# A minibinder against the strands of a DUF3060 protein

The target was a DUF3060 domain-containing protein from Hymenobacter gummosus, possibly a single domain of it. Its binding site lay mostly on beta strands, where tyrosines and aliphatic side chains sat among polar and acidic residues. The binder was an 80-residue miniprotein.

Target sequence: MTDEGNSSVVSAQDGEGIYITGNNSVQTRKVDGQDIQIAGDANQATFTGKAKEFYIIGNTNVVTLENVESIQVTGDNNVVTWRGPTPTINNLGTNNRIAQAK

Starting binder: GRYYFRLKWRDKNGVKGWVAFIVPVERPMTEEDLDYYENYALRVALERNADPSTMSFVAMSDDGVVRLRNSEELIEVLNQ

Backbone model:
């Protein structure tokens, strides 16, 4: 497969959102107080720094967050881990694993 | 291709709410298609007592963001 995944970063018009779309991407990104939204499948992402609201819309994504205020997941079979203080968590999908990293 | 929709809000007690969904398509959505799903999301939020001044909407395709609306813009949609 020649597609190493795709993603785009689009600053929200209201100034504080990171919107990532695509499939099969791998990335590490430093954030500072932004909301983050991943739309797509099979992405692997690591976010360093402090995130605000984090959203997944899609399936089979694997995400690590250093620090996040809230995690909202729509879709299935996603893995989200965080390291900092416990965020609020809303899980609307099936077979998602949302847990603190050890 | 697919389109991904998310509307987030706080209700009048400050409790966070959101709705998100995926719409598979065989061709790009028109503006009318996007309006339909935006209005659907707005109706869900209002049924759940969303405070319109707190709402934020995004629509994305596999190629990036195709619509982004803040609360002021969404209030204008509601007043149509």
């Amino acid at each position: 497969m020649t597609d190493e995944g795709n993603s785009s970063v689009v600053s929200a018009q209201d100034g504080e959102g990171i919107y990532i779309t695509g499939n099969n991407s791998v990335q590490t990104r430093k954030v500072d107080g932004q909301d983050i939204q991943i739309a797509g499948d099979a992405n692997q992402a690591t976010f360093t720094g402090k995130a605000k609201e984090f959203y997944i819309i899609g399936n089979t994504n694997v995400v690590t967050l250093e620090n996040v205020e809230s995690i909202q997941v729509t879709g299935d079979n996603n893995v989200v881990t965080w390291r900092g203080p416990t965020p609020t968590i809303n899980n609307l999908g099936t077979n998602n694993r949302i847990a603190q990293a050890k | 291709g697919r389109y991904y929709f998310r509307l987030k809000w706080r209700d009048k007690n400050g409790v966070k709410g959101w709705v998100a969904f995926i719409v598979p398509v065989e061709r790009p959505m028109t503006e009318e298609d996007l309006d339909y799903y935006e209005n659907y999301a707005l109706r869900v939020a209002l049924e759940r007592n969303a405070d319109p001044s707190t709402m934020s909407f995004v629509a994305m395709s596999d190629d990036g963001v195709v619509r982004l609306r803040n609360s002021e813009e969404l209030i204008e949609v509601l007043n149509q």

All structures and binding effects were computed, and none was tested by experiment. Each variant was made from the best design so far, called the reference, and compared with it.

## Strand 1 and the loop after strand 3

The predicted consequence of R2E was greatly weakened binding. In the binder's first strand, R2 had formed a hydrogen bond to target N23 and a salt bridge with target D41. The variant could not be placed reliably on the target, possibly because the new acid was repelled by D41.

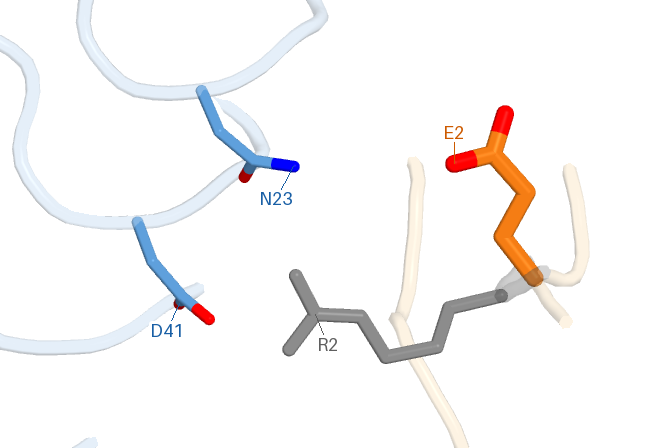
R2E near target N23 and D41, with the old side chain gray, the new one orange and target residues blue. In every panel, a dashed line is a polar contact in that particular model; the description keeps to bonds found in a majority of the models.

With Y4K/R6Q, the binder was expected to bind far worse. Further along strand 1, Y4 had rested on target A39, G40 and I57, while R6 had hydrogen-bonded to Q37 and lain against Y55 and I57. No dependable complex emerged. Lysine seemed a poor match for the nonpolar patch under Y4, but the mutations were not separated.

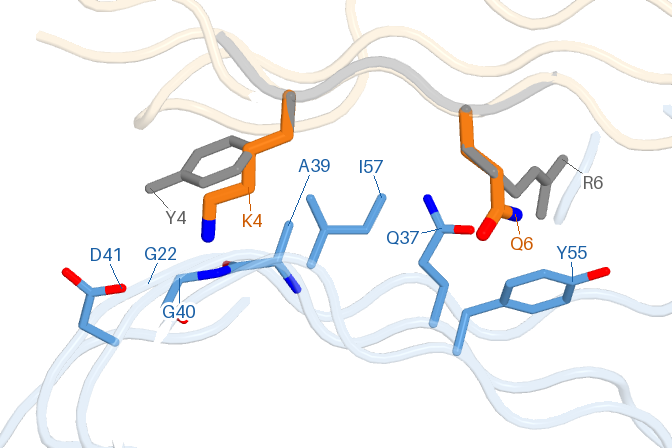
Y4K/R6Q laid onto the earlier design's pose, near target Q37, A39, G40, Y55 and I57.

The computed effect of G64I on affinity was strongly detrimental. This loop glycine had only grazed target S8 and T21, yet the variant's placement was uncertain. The contacts did not explain this, although a beta-branched residue may have resisted a backbone shape that glycine adopts easily.

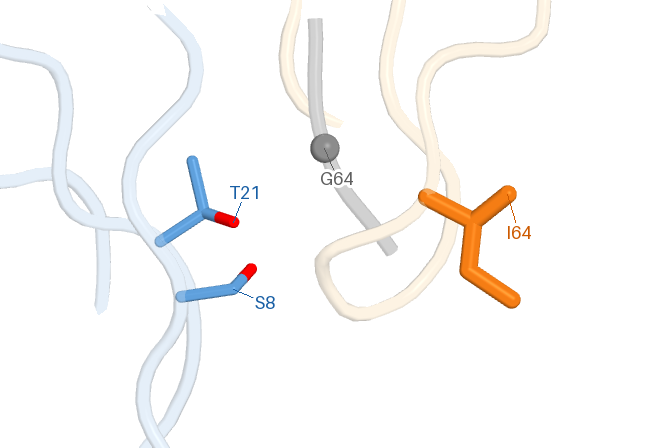
G64I beside target S8 and T21.

The R6L complex was predicted to hold together more tightly than the reference. Leucine gave up the hydrogen bond to target Q37 but stayed against Y55 and I57, a greasy surface that probably suited it better than a charged side chain. Elsewhere, binder R10 gained a salt bridge with target E53 as binder K8 lost its own. R6L was carried forward.

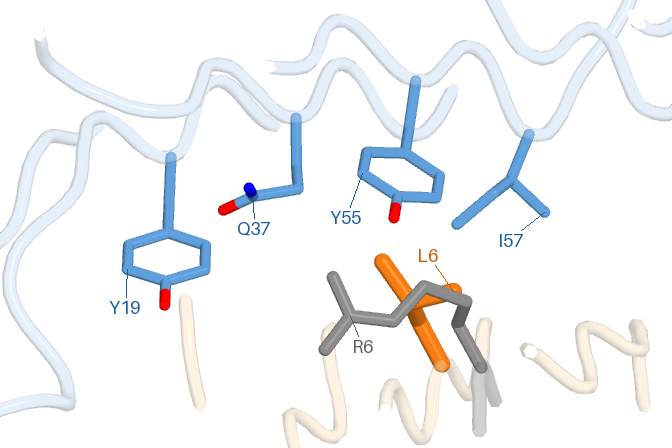
R6L among target Y19, Q37, Y55 and I57.

When R2E was examined on this new background, the result was a predicted loss of binding. This time the model showed the glutamate close to target D41, where arginine had made a salt bridge. That supported repulsion between like charges as a cause, and the R6L design remained the reference.

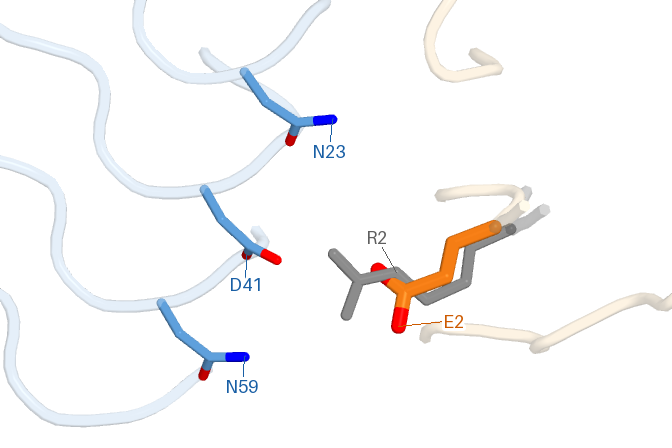
R2E with target N23, D41 and N59.

## The middle strands and the adjoining loop

Once M60H was in the sequence, computed affinity was much lower. On binder strand 3, methionine had spread across target Y19, T21 and A39. Histidine kept A39 and hydrogen-bonded to T21 but left Y19. Binder G64 also lost its backbone hydrogen bond to T21, and binder V65 its contact with Y19. The stiffer, more polar ring apparently cost more than its new bond repaid.

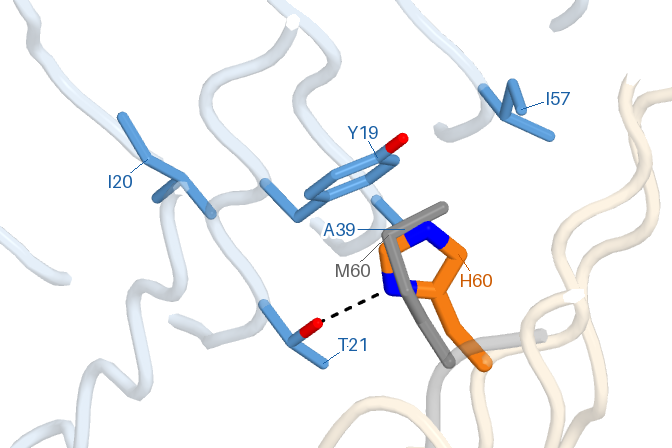
M60H among target Y19, I20, T21, A39 and I57.

The modelled consequence of W18M was weakened binding. From binder strand 2, tryptophan had covered target Y55, Q72, N90 and L92. Methionine no longer reached N90, suggesting that a flexible chain covered this broad patch less well than a flat ring.

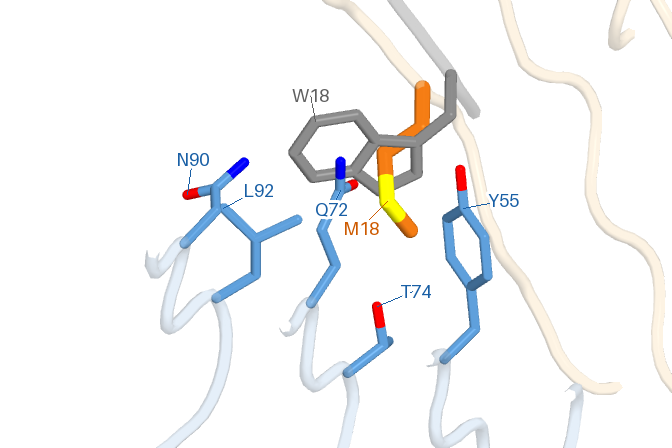
W18M facing target Y55, Q72, T74, N90 and L92.

Given K16Y, the binder was predicted to bind much worse. K16, also on strand 2, had lain against target E53, formed a salt bridge with it and hydrogen-bonded to S70. Tyrosine yielded no trustworthy arrangement of the complex, plausibly because a neutral ring could not replace the charge pairing.

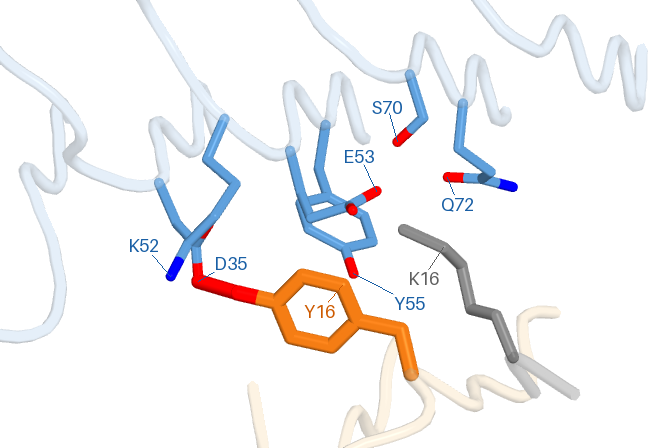
K16Y near target D35, E53, Y55 and S70.

The expected effect of G64P on affinity was severely detrimental. In the reference, the backbone of G64 hydrogen-bonded to target T21; with proline, the model did not settle on a binding position. Like isoleucine, proline restricts the backbone and may have distorted this loop.

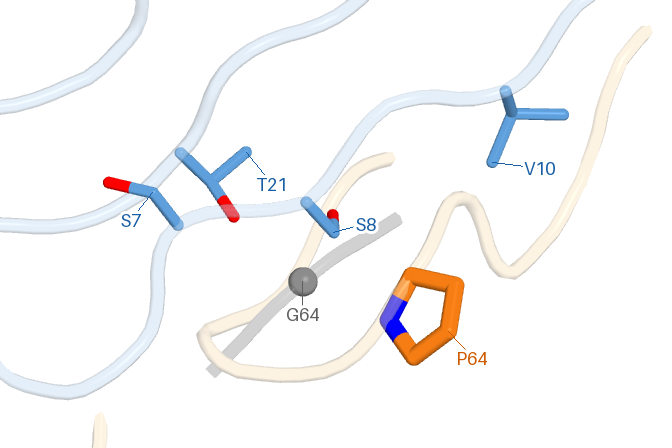
G64P near target S7, S8, V10 and T21.

The W18F/G64N complex was modelled as tighter than the reference. Phenylalanine kept tryptophan's contacts with target Y55, Q72, N90 and L92, so a smaller aromatic ring evidently sufficed. Asparagine lost the backbone hydrogen bond and merely brushed T21, but it tolerates glycine-like backbone shapes, which may have preserved the loop. Neither mutation could be credited alone, and both joined R6L in the reference.

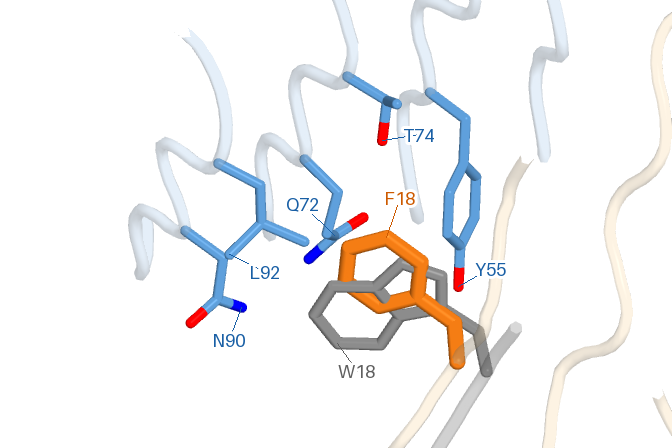
W18F against target Y55, Q72, T74, N90 and L92.

## Polar edges of the interface

For R2A, the predicted result was a gain in binding over the reference. Alanine gave up the salt bridge with target D41 and made no lasting contact in its place, so the contacts did not explain the gain. The bridge was dispensable, which suggested that R2E had suffered from adding an acid more than from removing arginine. R2A was kept, making the reference R2A/R6L/W18F/G64N.

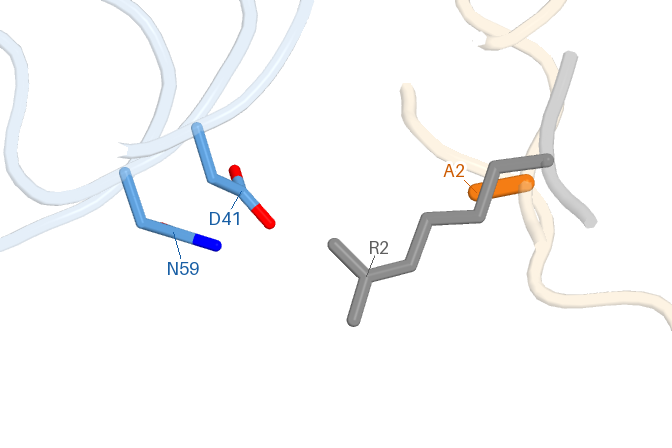
R2A near target D41 and N59.

With D62V in place, expected affinity was essentially unchanged. This loop position retained its backbone-to-backbone hydrogen bond with target G22, a bond that needs no particular side chain. Valine added a backbone hydrogen bond to T21 and leaned on G22 and N23, but these extra contacts brought no clear benefit, and it was not adopted.

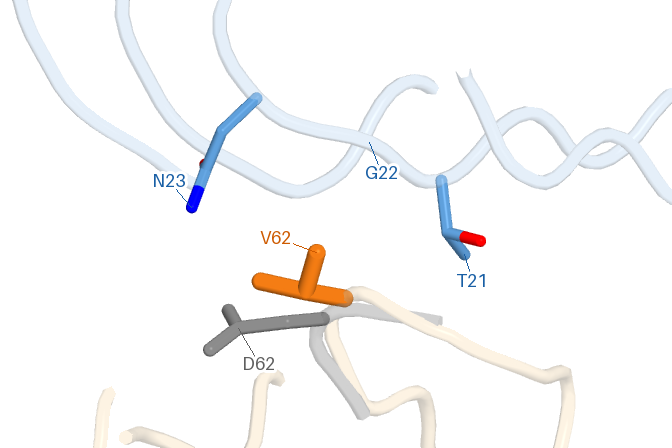
D62V beside target T21, G22 and N23.

The computed consequence of K8Q was sharply weakened binding. On binder strand 1, K8 had paired with target D35 while lying along Y55. Glutamine is polar but uncharged, and the variant had no well-defined position on the target. Unlike the salt bridge at position 2, this one appeared to matter.

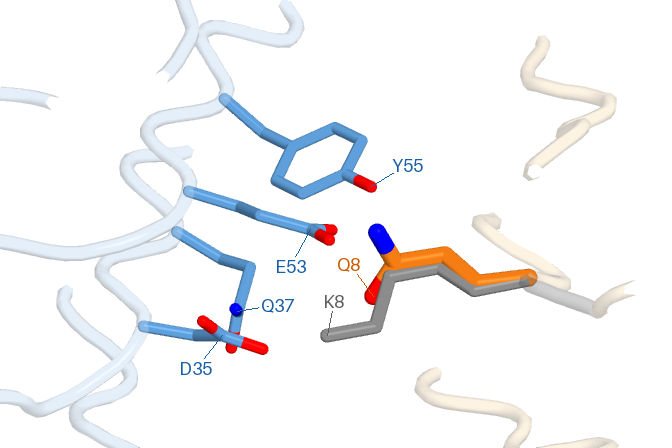
K8Q laid onto the earlier design's pose, near target D35, Q37, E53 and Y55.

Carrying S53E/D62V, the binder was predicted to bind about equally well. Binder loop position 53 had no persistent target contact as either serine or glutamate. V62 made the same contacts as before with target T21, G22 and N23, while binder S61 lost its backbone hydrogen bond to T21. The reference stayed as it was.

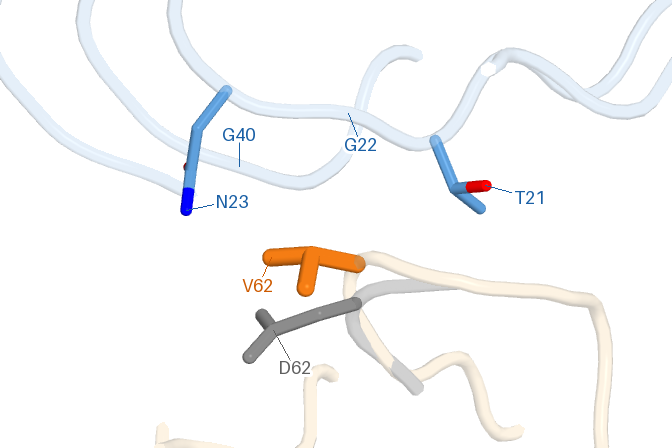
D62V with target T21, G22, N23 and G40.

## The surfaces around the target's tyrosines

The modelled effect of F21Y/L68D on affinity was highly detrimental. Binder F21, on strand 2, had made only glancing contact with target I57, whereas L68, on strand 4, had rested against Y19. No credible complex was obtained. Putting a charge in place of leucine beside that ring was a plausible cause, though F21Y could also have contributed.

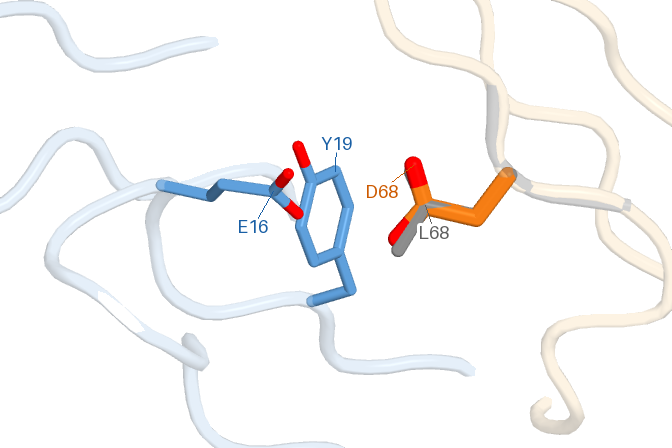
L68D laid onto the earlier design's pose, near target E16 and Y19.

The K16E complex was expected to be far looser than the reference. Lysine had lain against target E53 and formed a salt bridge with it, and glutamate left the binder's placement unresolved. Together with K16Y, this charge reversal suggested that position 16 needed a positive charge.

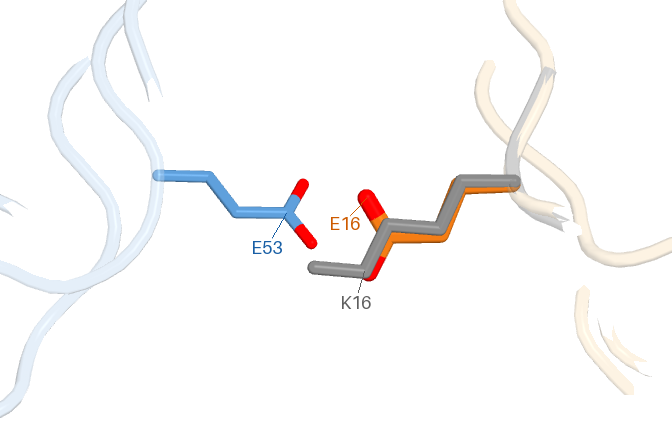
K16E laid onto the earlier design's pose, beside target E53.

For L6K/F18R, the prediction was a large loss of binding. Binder L6 had contacted target Q37, Y55 and I57, and F18 had covered Y55, Q72, N90 and L92. The variant found no convincing fit. Burying positive charges on both sides of Y55 may have been costly, but the blame could not be divided, and the starting design had accommodated arginine at position 6.

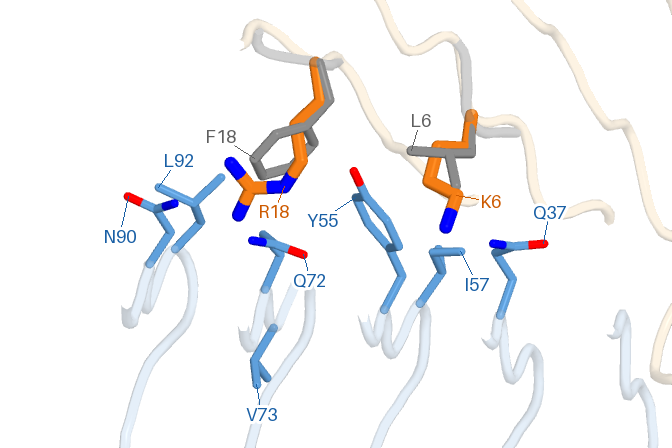
L6K/F18R laid onto the earlier design's pose, near target Q37, Y55, I57, Q72, N90 and L92.

Once F18L was introduced, computed affinity was far lower. Leucine held on to target Q72 but lost Y55, N90 and L92, and binder K16 no longer nestled against E53. As with methionine, being hydrophobic seemed insufficient without the breadth of an aromatic ring.

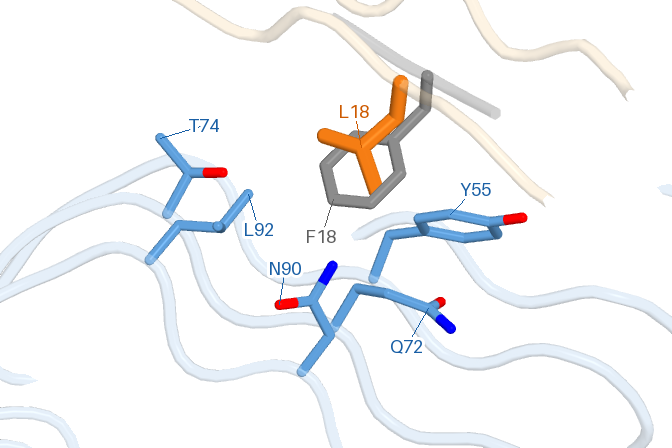
F18L facing target Y55, Q72, T74, N90 and L92.

## The assembled interface

The best design overall was R2A/R6L/W18F/G64N. It was predicted to bind far better than the starting design, with a confidently modelled interface.

Final binder: GAYYFLLKWRDKNGVKGFVAFIVPVERPMTEEDLDYYENYALRVALERNADPSTMSFVAMSDDNVVRLRNSEELIEVLNQ

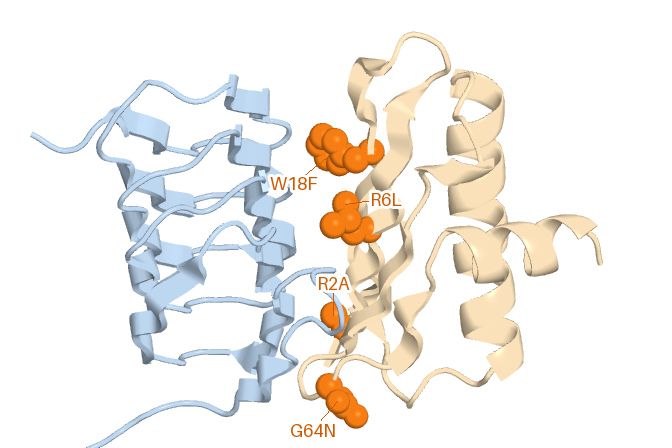
The whole final complex, with the target pale blue, the binder pale orange and side chains that differ from the start as orange spheres.

The predictions favored a largely nonpolar center. Binder Y4, L6 and I22 gathered around target I57, with leucine preferred to arginine at position 6. Position 18 called for an aromatic ring spanning target Y55, Q72, N90 and L92. Binder V58 and L68 covered target Y19, and M60 lay over T21 and A39, although positions 4, 22, 58 and 68 were never varied alone.

Around that center, the models favored positive charges at binder positions 8 and 16, facing target D35 and E53. Position 2 did best as a small neutral residue. In and beside the loop, the backbones of binder S61 and D62 bonded to target T21 and G22; position 62 accepted aspartate or valine, and position 64 glycine or asparagine. The predictions argued against acids facing target D41 or E53, neutral replacements for K8 or K16, histidine at 60, nonaromatic residues at 18, and isoleucine or proline at 64.